Q: How can a nanobody grip a site on the YueH-like protein from Paenibacillaceae, where acidic helices lie beside hydrophobic side chains and a polar loop? Here are the sequences.

Target: MNVTIIHAEMTQDPEKGYKGSVQFEVEGHKQPYEIILQLTSIRGTTWDYSLHFAKESGSEEQINAVEKAIEEDDDLFDDLIDAAAATLPEDEEA

Starting nanobody: QVQLVETGGGLVQAGGSLRLSCATSGFDLSRYIGGWYRQAPGKERELVASILRSGITLYADSVKGRFTISRDNAKNTISLEMNSLKPDDTAVYYCNIGSGRDPSKNNWGQGTQVTVSS

This is the structural model for those sequences.
Amino acid sequence: MNVTIIHAEMTQDPEKGYKGSVQFEVEGHKQPYEIILQLTSIRGTTWDYSLHFAKESGSEEQINAVEKAIEEDDDLFDDLIDAAAATLPEDEEA
Amino acid sequence: QVQLVETGGGLVQAGGSLRLSCATSGFDLSRYIGGWYRQAPGKERELVASILRSGITLYADSVKGRFTISRDNAKNTISLEMNSLKPDDTAVYYCNIGSGRDPSKNNWGQGTQVTVSS
């Protein structure tokens, strides 16, 4: 499954923790997707997520395949986390 | 066989420092997310710090600027440097390693006690 990142962001809320958003395309799919990522304090390394179409609804078979890939491919999901986290402010400034 | 062993806990005065270490074995640490969690008596376990596969670090707001998580993949260790300790930091600290989605790869150490006295 070939994924292209369109947009990524992550924010930290002092009370709610880290929340990320990644918009991405999948090669051969009709519509782009958005995944919302949330780090919960009680699940260890496991993040919660919700997956939906980024704009207009696409194929339900295709979004179900994306969800299955997320649940089965550790590298895919963790790459989405990293893409969002890479947008966080760094302590170093140029 | 996956094993995680925490060391470095103990009793320290407020304002002091400790360094926790998590020795890991049985897997390639570079392929996983690492983290430190803590649980005080009567409270739920909470995130302290996480280090992603990319090396990006995430912190609970209550420890930001005081604690530093780091990873040494060659030594298979994850560390937590704790500075400016407060009584509210008193808890059992757990090392945690796994993937972001698959709960069967989520591994916990047995914990090390940190007690901060005033």
């Amino acid at each position: 499954m070939n994924v292209t990142i369109i947009h990524a962001e992550m924010t930290q809320d002092p009370e709610k923790g880290y929340k990320g958003s990644v918009q991405f395309e999948v090669e051969g799919h009709k519509q782009p997707y958005e995944i919302i990522l949330q780090l919960t304090s009680i699940r260890g390394t496991t993040w919660d997520y919700s997956l939906h179409f980024a704009k207009e609804s696409g194929s339900e078979e295709q979004i179900n395949a994306v969800e299955k890939a997320i649940e089965e491919d550790d590298d895919l999901f963790d790459d989405l986390i990293d893409a969002a986290a890479a947008t966080l402010p760094e302590d170093e400034e140029a | 066989q996956v094993q995680l062993v925490e060391t470095g806990g103990g009793l320290v005065q407020a304002g002091g420092s400790l360094r926790l270490s998590c020795a890991t074995s049985g897997f390639d640490l570079s392929r996983y997310i690492g983290g430190w969690y803590r649980q005080a008596p009567g409270k739920e376990r909470e995130l302290v710090a996480s280090i992603l596969r990319s090396g990006i670090t995430l912190y609970a707001d209550s420890v930001k600027g005081r604690f530093t998580i780091s990873r040494d993949n060659a030594k298979n260790t994850i560390s937590l440097e704790m500075n400016s300790l407060k009584p509210d930091d008193t808890a059992v600290y757990y090392c945690n390693i796994g993937s972001g989605r698959d709960p069967s790869k989520n591994n916990w150490g047995q914990g090390t006690q940190v007690t901060v006295s005033s």

A: Charged and polar groups that give up water need new partners. Every structure and outcome here is computed, not measured. Numbering is sequential, not by an antibody scheme. Edited residues are the nanobody's, and their partners are the target's.

Q: Round one is Arg53His/Arg101Ser/Lys105Arg. CDR2's Arg53 pairs with Asp75, Asp78 and Asp79, while CDR3's Arg101 and Lys105 pair with Glu71 and Asp74, respectively. Does this affect binding?

A: Yes, it is predicted to weaken it. Arg105 keeps its salt bridge, but His53 and Ser101 offer hydrogen bonds instead, to Asp82 and to Ile70 and Asp74. Losing positive charge probably hurts.

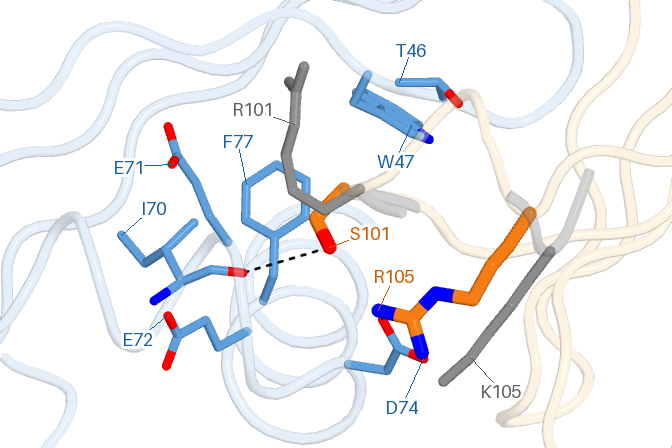
Arg101Ser and Lys105Arg near Glu71 and Asp74, with old side chains gray, new ones orange and target residues blue. The close-ups each come from a single predicted structure, whose polar contacts are dashed; the text goes by what most predictions agree on, which may be fewer bonds.

Q: Arg53Glu/Leu58Pro/Gly98Asp alters that CDR2 arginine, a CDR2 leucine against Tyr18 and Trp47, and a CDR3 glycine grazing Thr45. Is affinity lost or gained?

A: Predicted affinity falls sharply, and no reliable binding arrangement emerges. The added acids may repel the target's, and proline may distort the backbone.

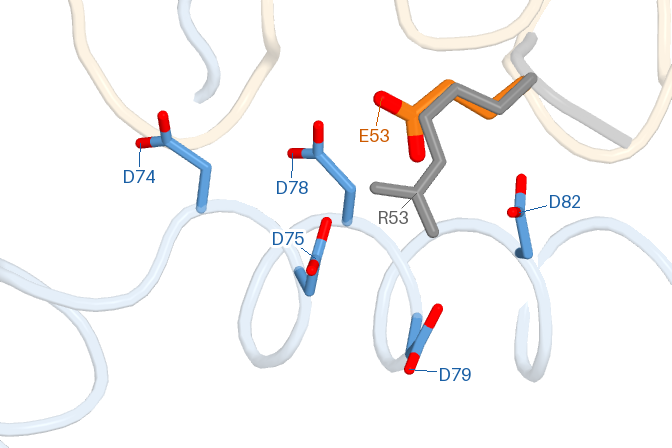
Arg53Glu laid onto the earlier pose, near Asp75, Asp78 and Asp79.

Q: In CDR3, Ser99 touches Thr45 and Asp74, and Gly100's backbone bonds to Trp47 and Asp78. Does Ser99Lys/Gly100Arg improve or worsen binding?

A: It greatly worsens predicted binding. Lys99 pairs with Asp74 and Arg100 reaches Ile70 and Phe77, but the glycine's bonds vanish, as does nanobody Arg101's bridge to Glu71. Bulk probably displaces the loop.

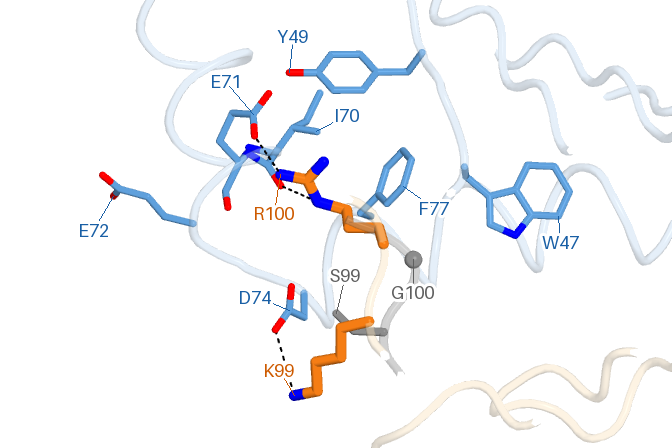
Ser99Lys and Gly100Arg near Trp47, Asp74 and Phe77.

Q: Arg53Ile/Ser54Gly/Gly100Leu replaces the CDR2 arginine, its neighbor bonded to Asp82, and the same glycine. Does complementarity improve?

A: No, modelled binding is far worse, with no trustworthy placement. Lost polar contacts and crowding are both plausible causes.

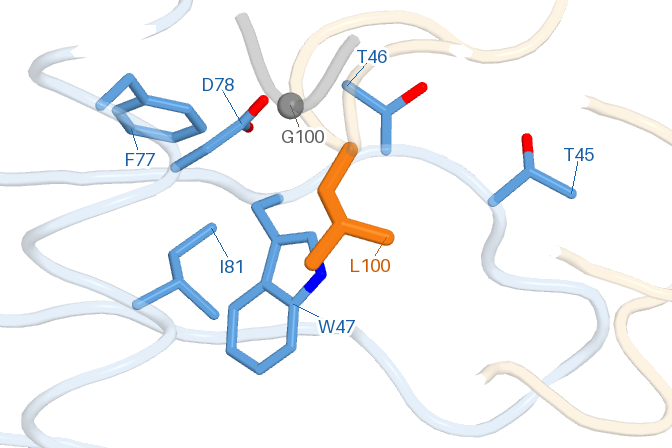
Gly100Leu near Trp47, Phe77 and Asp78.

Q: CDR2's Ile56 rests against Ala85 and Ala86, and CDR3's Asn106 bonds to Arg43's backbone. Is Ile56Trp/Gly100Leu/Asn106Leu likely to reinforce the interaction?

A: No, it is predicted to undermine it severely, and the complex is again uncertain. The shared Leu100 is a suspect, though never tested alone.

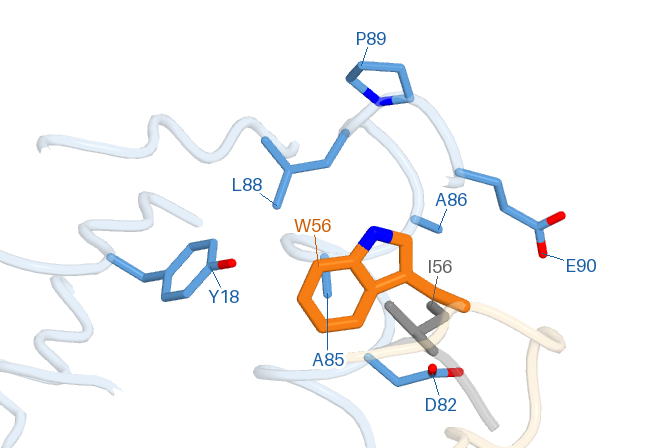
Ile56Trp near Ala85, Ala86 and Leu88.

Q: CDR2's Tyr59 bonds through its backbone to Gln12 and Tyr18. Does Tyr59Met/Gly100Ser do anything to binding?

A: Not really, the prediction is neutral. Met59 keeps those bonds, while Ser100 bonds to Trp47 and Asp78 and touches Phe77. A small polar side chain apparently fits.

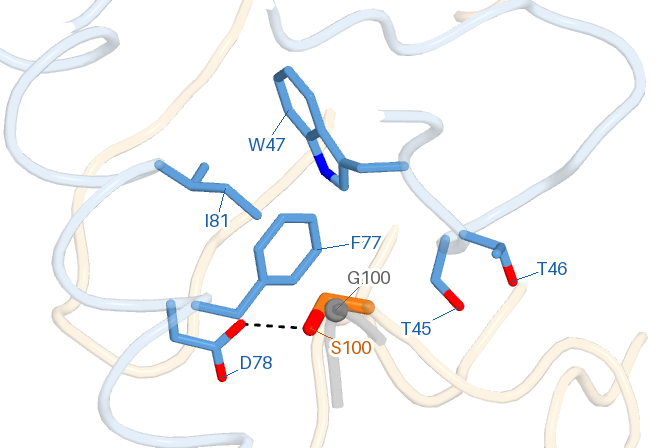
Gly100Ser near Trp47, Phe77 and Asp78.

Q: CDR3's Asp102 sits near the like-charged Asp74. Does Gly100Ala/Asp102Pro lose or gain affinity?

A: It loses predicted affinity. Pro102 removes the repulsion and touches Thr46. Ala100 holds Trp47 and meets Phe77 but drops the Asp78 bond. That loss, or proline's stiffness, may outweigh the relief.

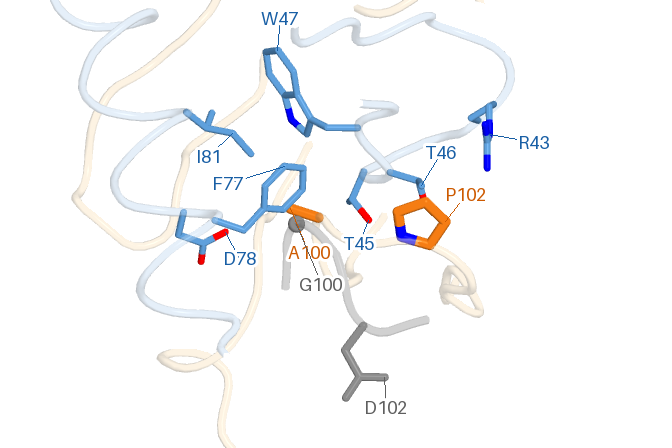
Gly100Ala and Asp102Pro near Thr46, Trp47 and Asp78.

Q: CDR3's Asn96 touches Gly44 and bonds to Thr45's backbone. Does Ile56Leu/Asn96Phe help or harm?

A: It greatly harms predicted binding. Phe96 touches Thr45 but cannot supply that bond, Leu56 only brushes Ala85, and neighboring CDR2 contacts disappear. The fit seems to loosen.

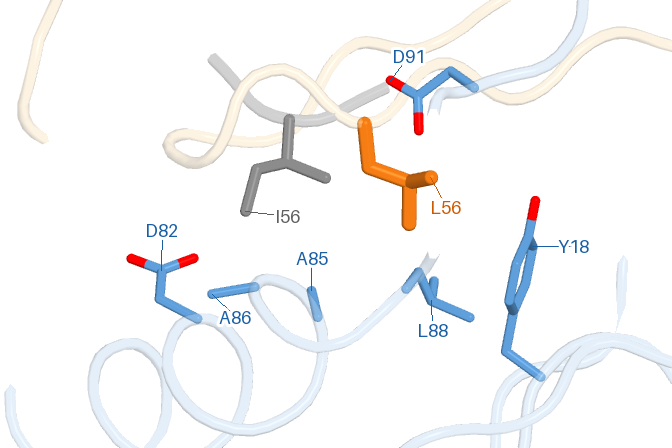
Ile56Leu near Ala85 and Ala86.

Q: Arg53Val/Gly98Leu makes the salt-bridging arginine and the glycine by Thr45 hydrophobic. Is complementarity better?

A: No, computed binding worsens. Leu98 reaches Leu39, but Val53 hardly meets Asp78 and Asp82. The new packing probably cannot repay the lost salt bridges.

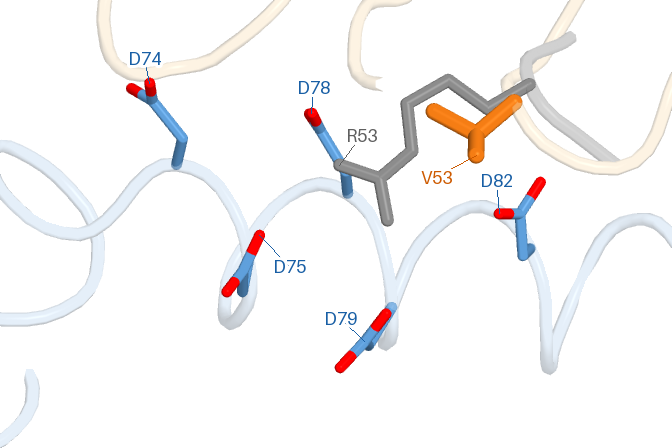
Arg53Val near Asp75, Asp78 and Asp82.

Q: CDR2's Leu52 lies against Ile81. Would Leu52Ser/Asn96Ser reinforce the interaction?

A: No, a large loss is predicted, without a dependable structure. Serine may be too small and polar to cover Ile81, or too short to replace Asn96.

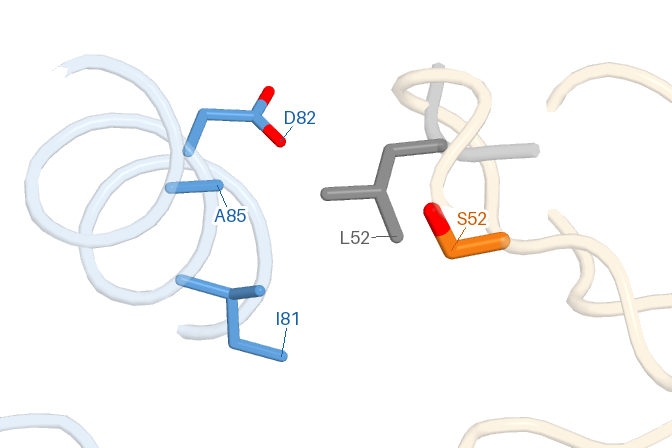
Leu52Ser near Ile81.

Q: Besides Glu71, nanobody Arg101 contacts Trp47, Tyr49, Ile70 and Phe77, and sits near the positive Arg43. Does Leu58Met/Asn96His/Arg101His change binding?

A: Yes, predicted binding weakens. Met58 keeps leucine's partners, and His101 still touches Tyr49 and Phe77 but forms no salt bridge. His96 loses the bond to Thr45's backbone, another possible cause.

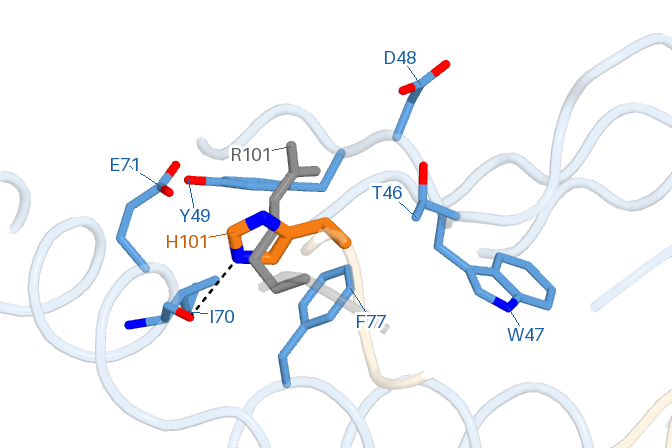
Arg101His near Tyr49, Glu71 and Phe77.

Q: Ser54Thr/Asn106Asp changes residues bonded to Asp82 and Arg43. Is affinity lost or gained?

A: Neither, by prediction. Thr54 touches Asp82 without a hydrogen bond, Asp106 bonds to Thr45 instead, and nanobody Arg53 adds a bridge to Asp82. These trades seem to cancel, so the starting sequence remains the best design so far.

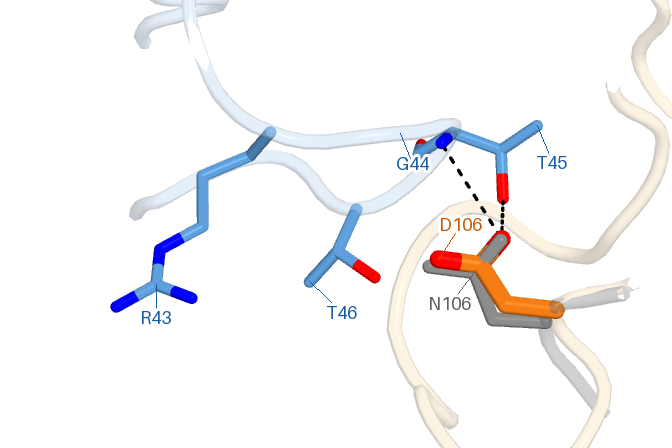
Asn106Asp near Arg43 and Thr45.

Q: Ile56Lys/Ser99Arg puts positive charges beside Ala85 and Asp74. Does binding improve or worsen?

A: Predicted binding improves, making this the best design so far. Lys56 lies along Ala85 and Leu88 and bonds to Leu88's backbone. Arg99 keeps the Thr45 bond and pairs with Asp75 and Asp78. Both plausibly suit this acidic target, but their effects cannot be separated.

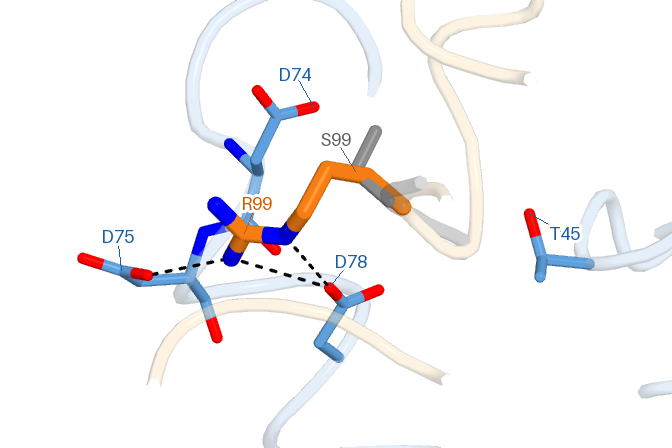
Ser99Arg near Asp74, Asp75 and Asp78.

Q: With those edits carried forward, Arg53 pairs with Asp75, Asp79 and Asp82. Does Arg53Val/Gly100Glu improve complementarity?

A: No, predicted binding is much worse. Val53 merely touches Asp78, and Glu100 keeps the Trp47 bond but loses Asp78. Removing a positive charge and adding an acid probably both hurt here.

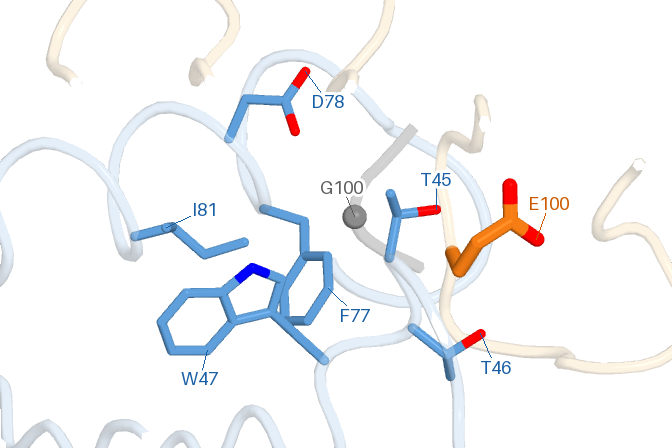
Gly100Glu near Trp47 and Asp78.

Q: Tyr59Glu/Arg99Phe alters the tyrosine by Gln12 and the new arginine by Asp75 and Asp78. Is the interaction reinforced?

A: No, it is predicted to be undermined. Glu59 retains the backbone bonds, but Phe99 only touches Asp74, and nanobody Asn96 loses its hold on Gly44 and Thr45. The ring or the more negative charge could be responsible.

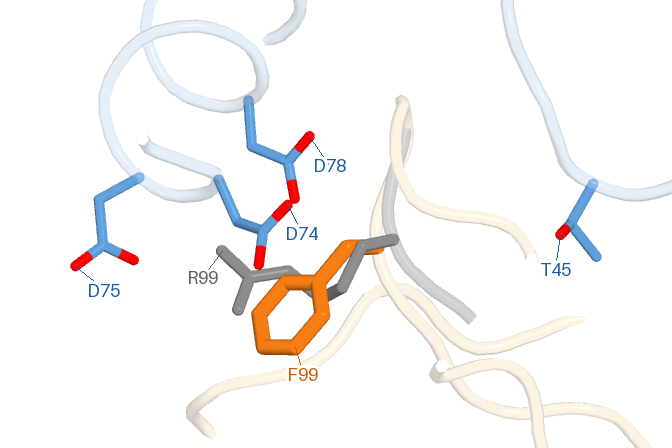
Arg99Phe near Asp74, Asp75 and Asp78.

Q: CDR1's Ile33 touches Thr45, and Ser54 now only skims Asp82. Does Ile33His/Ser54Thr affect binding?

A: Yes, it strengthens predicted binding and becomes the best design so far. His33 hydrogen-bonds to Asp78, and Thr54 restores close contact with Asp82. These gains may outweigh nanobody Gly100 losing its Trp47 bond and Arg99 its Asp78 bridge.

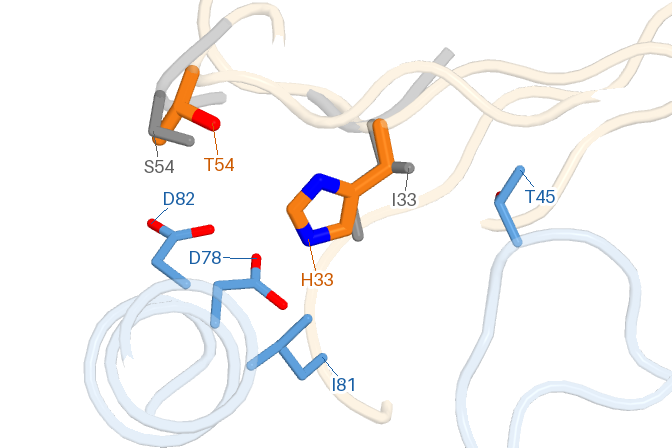
Ile33His and Ser54Thr near Asp78 and Asp82.

Q: On that design, Arg99 pairs with Asp74 and Asp75, Arg101 pairs with Glu71, and CDR3's Ser104 has no lasting partner. Does Arg99Ala/Arg101Ala/Ser104Ala lose or gain affinity?

A: Neither, in the prediction, so it is not kept. Ala99 scarcely reaches the acids and Ala104 stays free. Ala101 still touches Tyr49 and Phe77, and its backbone bonds to Arg43. Relieving repulsion from Arg43 may offset the lost salt bridges.

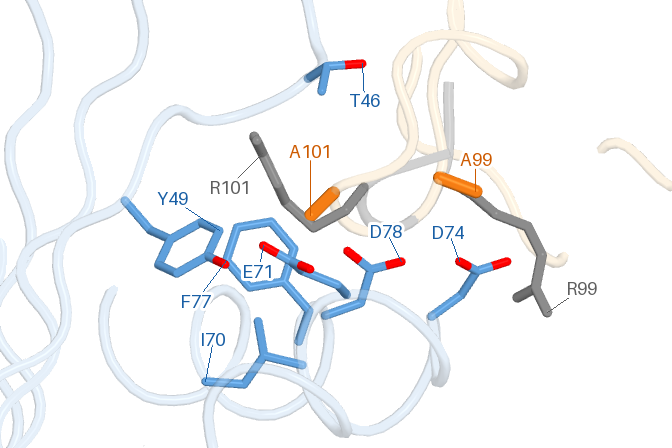
Arg99Ala and Arg101Ala near Tyr49, Asp74 and Phe77.

Q: CDR2's Ser50 lightly touches Leu39 and Thr45. Does Ser50Ala/Arg99Ala/Arg101Ala improve or worsen binding?

A: It improves predicted binding and is kept. Ala99 and Ala101 behave as before, and Ala50 touches as lightly as serine did. The previous round differs only at positions 50 and 104, so the gain may come from Ala50 or from keeping Ser104. The contacts do not explain it.

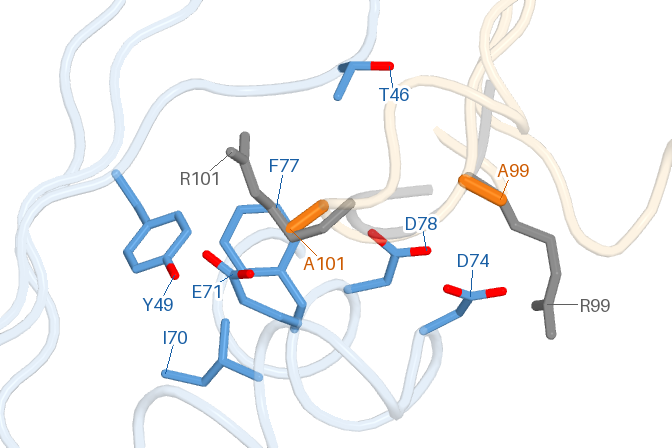
Arg99Ala and Arg101Ala near Tyr49, Glu71 and Phe77.

Q: Which design is best overall?

A: That last one, Ile33His/Ser50Ala/Ser54Thr/Ile56Lys/Ser99Ala/Arg101Ala relative to the start. It is predicted to bind far better, with a confidently modelled interface.

Final nanobody: QVQLVETGGGLVQAGGSLRLSCATSGFDLSRYHGGWYRQAPGKERELVAAILRTGKTLYADSVKGRFTISRDNAKNTISLEMNSLKPDDTAVYYCNIGAGADPSKNNWGQGTQVTVSS

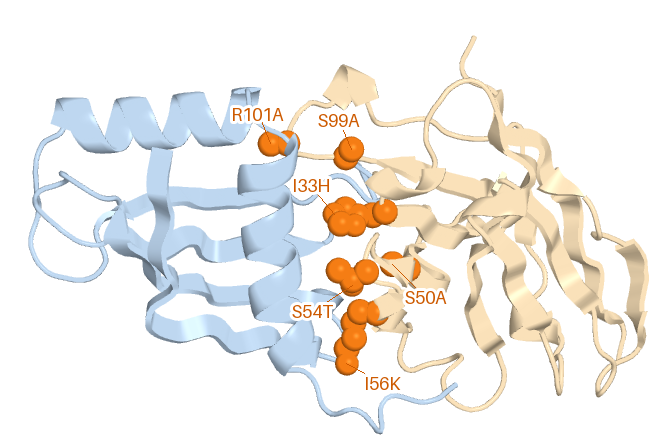
The final complex, with the target pale blue, the nanobody pale orange and changed side chains as orange spheres.

Q: What does this target want from a binder?

A: The predictions favor positive or hydrogen-bonding groups facing its acids: nanobody Arg53 at Asp75, Asp79 and Asp82, Arg31 at Asp75, Lys105 at Asp74, and His33 at Asp78. Hydrophobic Leu52 covers Ile81, Leu58 meets Tyr18 and Trp47, and Lys56 offers a long chain and polar tip to Leu88. Asn96 and framework Tyr37 hydrogen-bond to the target's loop at Thr45 and Gly44.

In the nanobody, they favor glycine or perhaps serine at 100, and alanines at 99 and 101 can suffice, so not every salt bridge is needed. They argue against bulk at 100, replacing Arg53 or Asn96, and adding acids opposite the acidic helices, although every such edit was tested alongside others.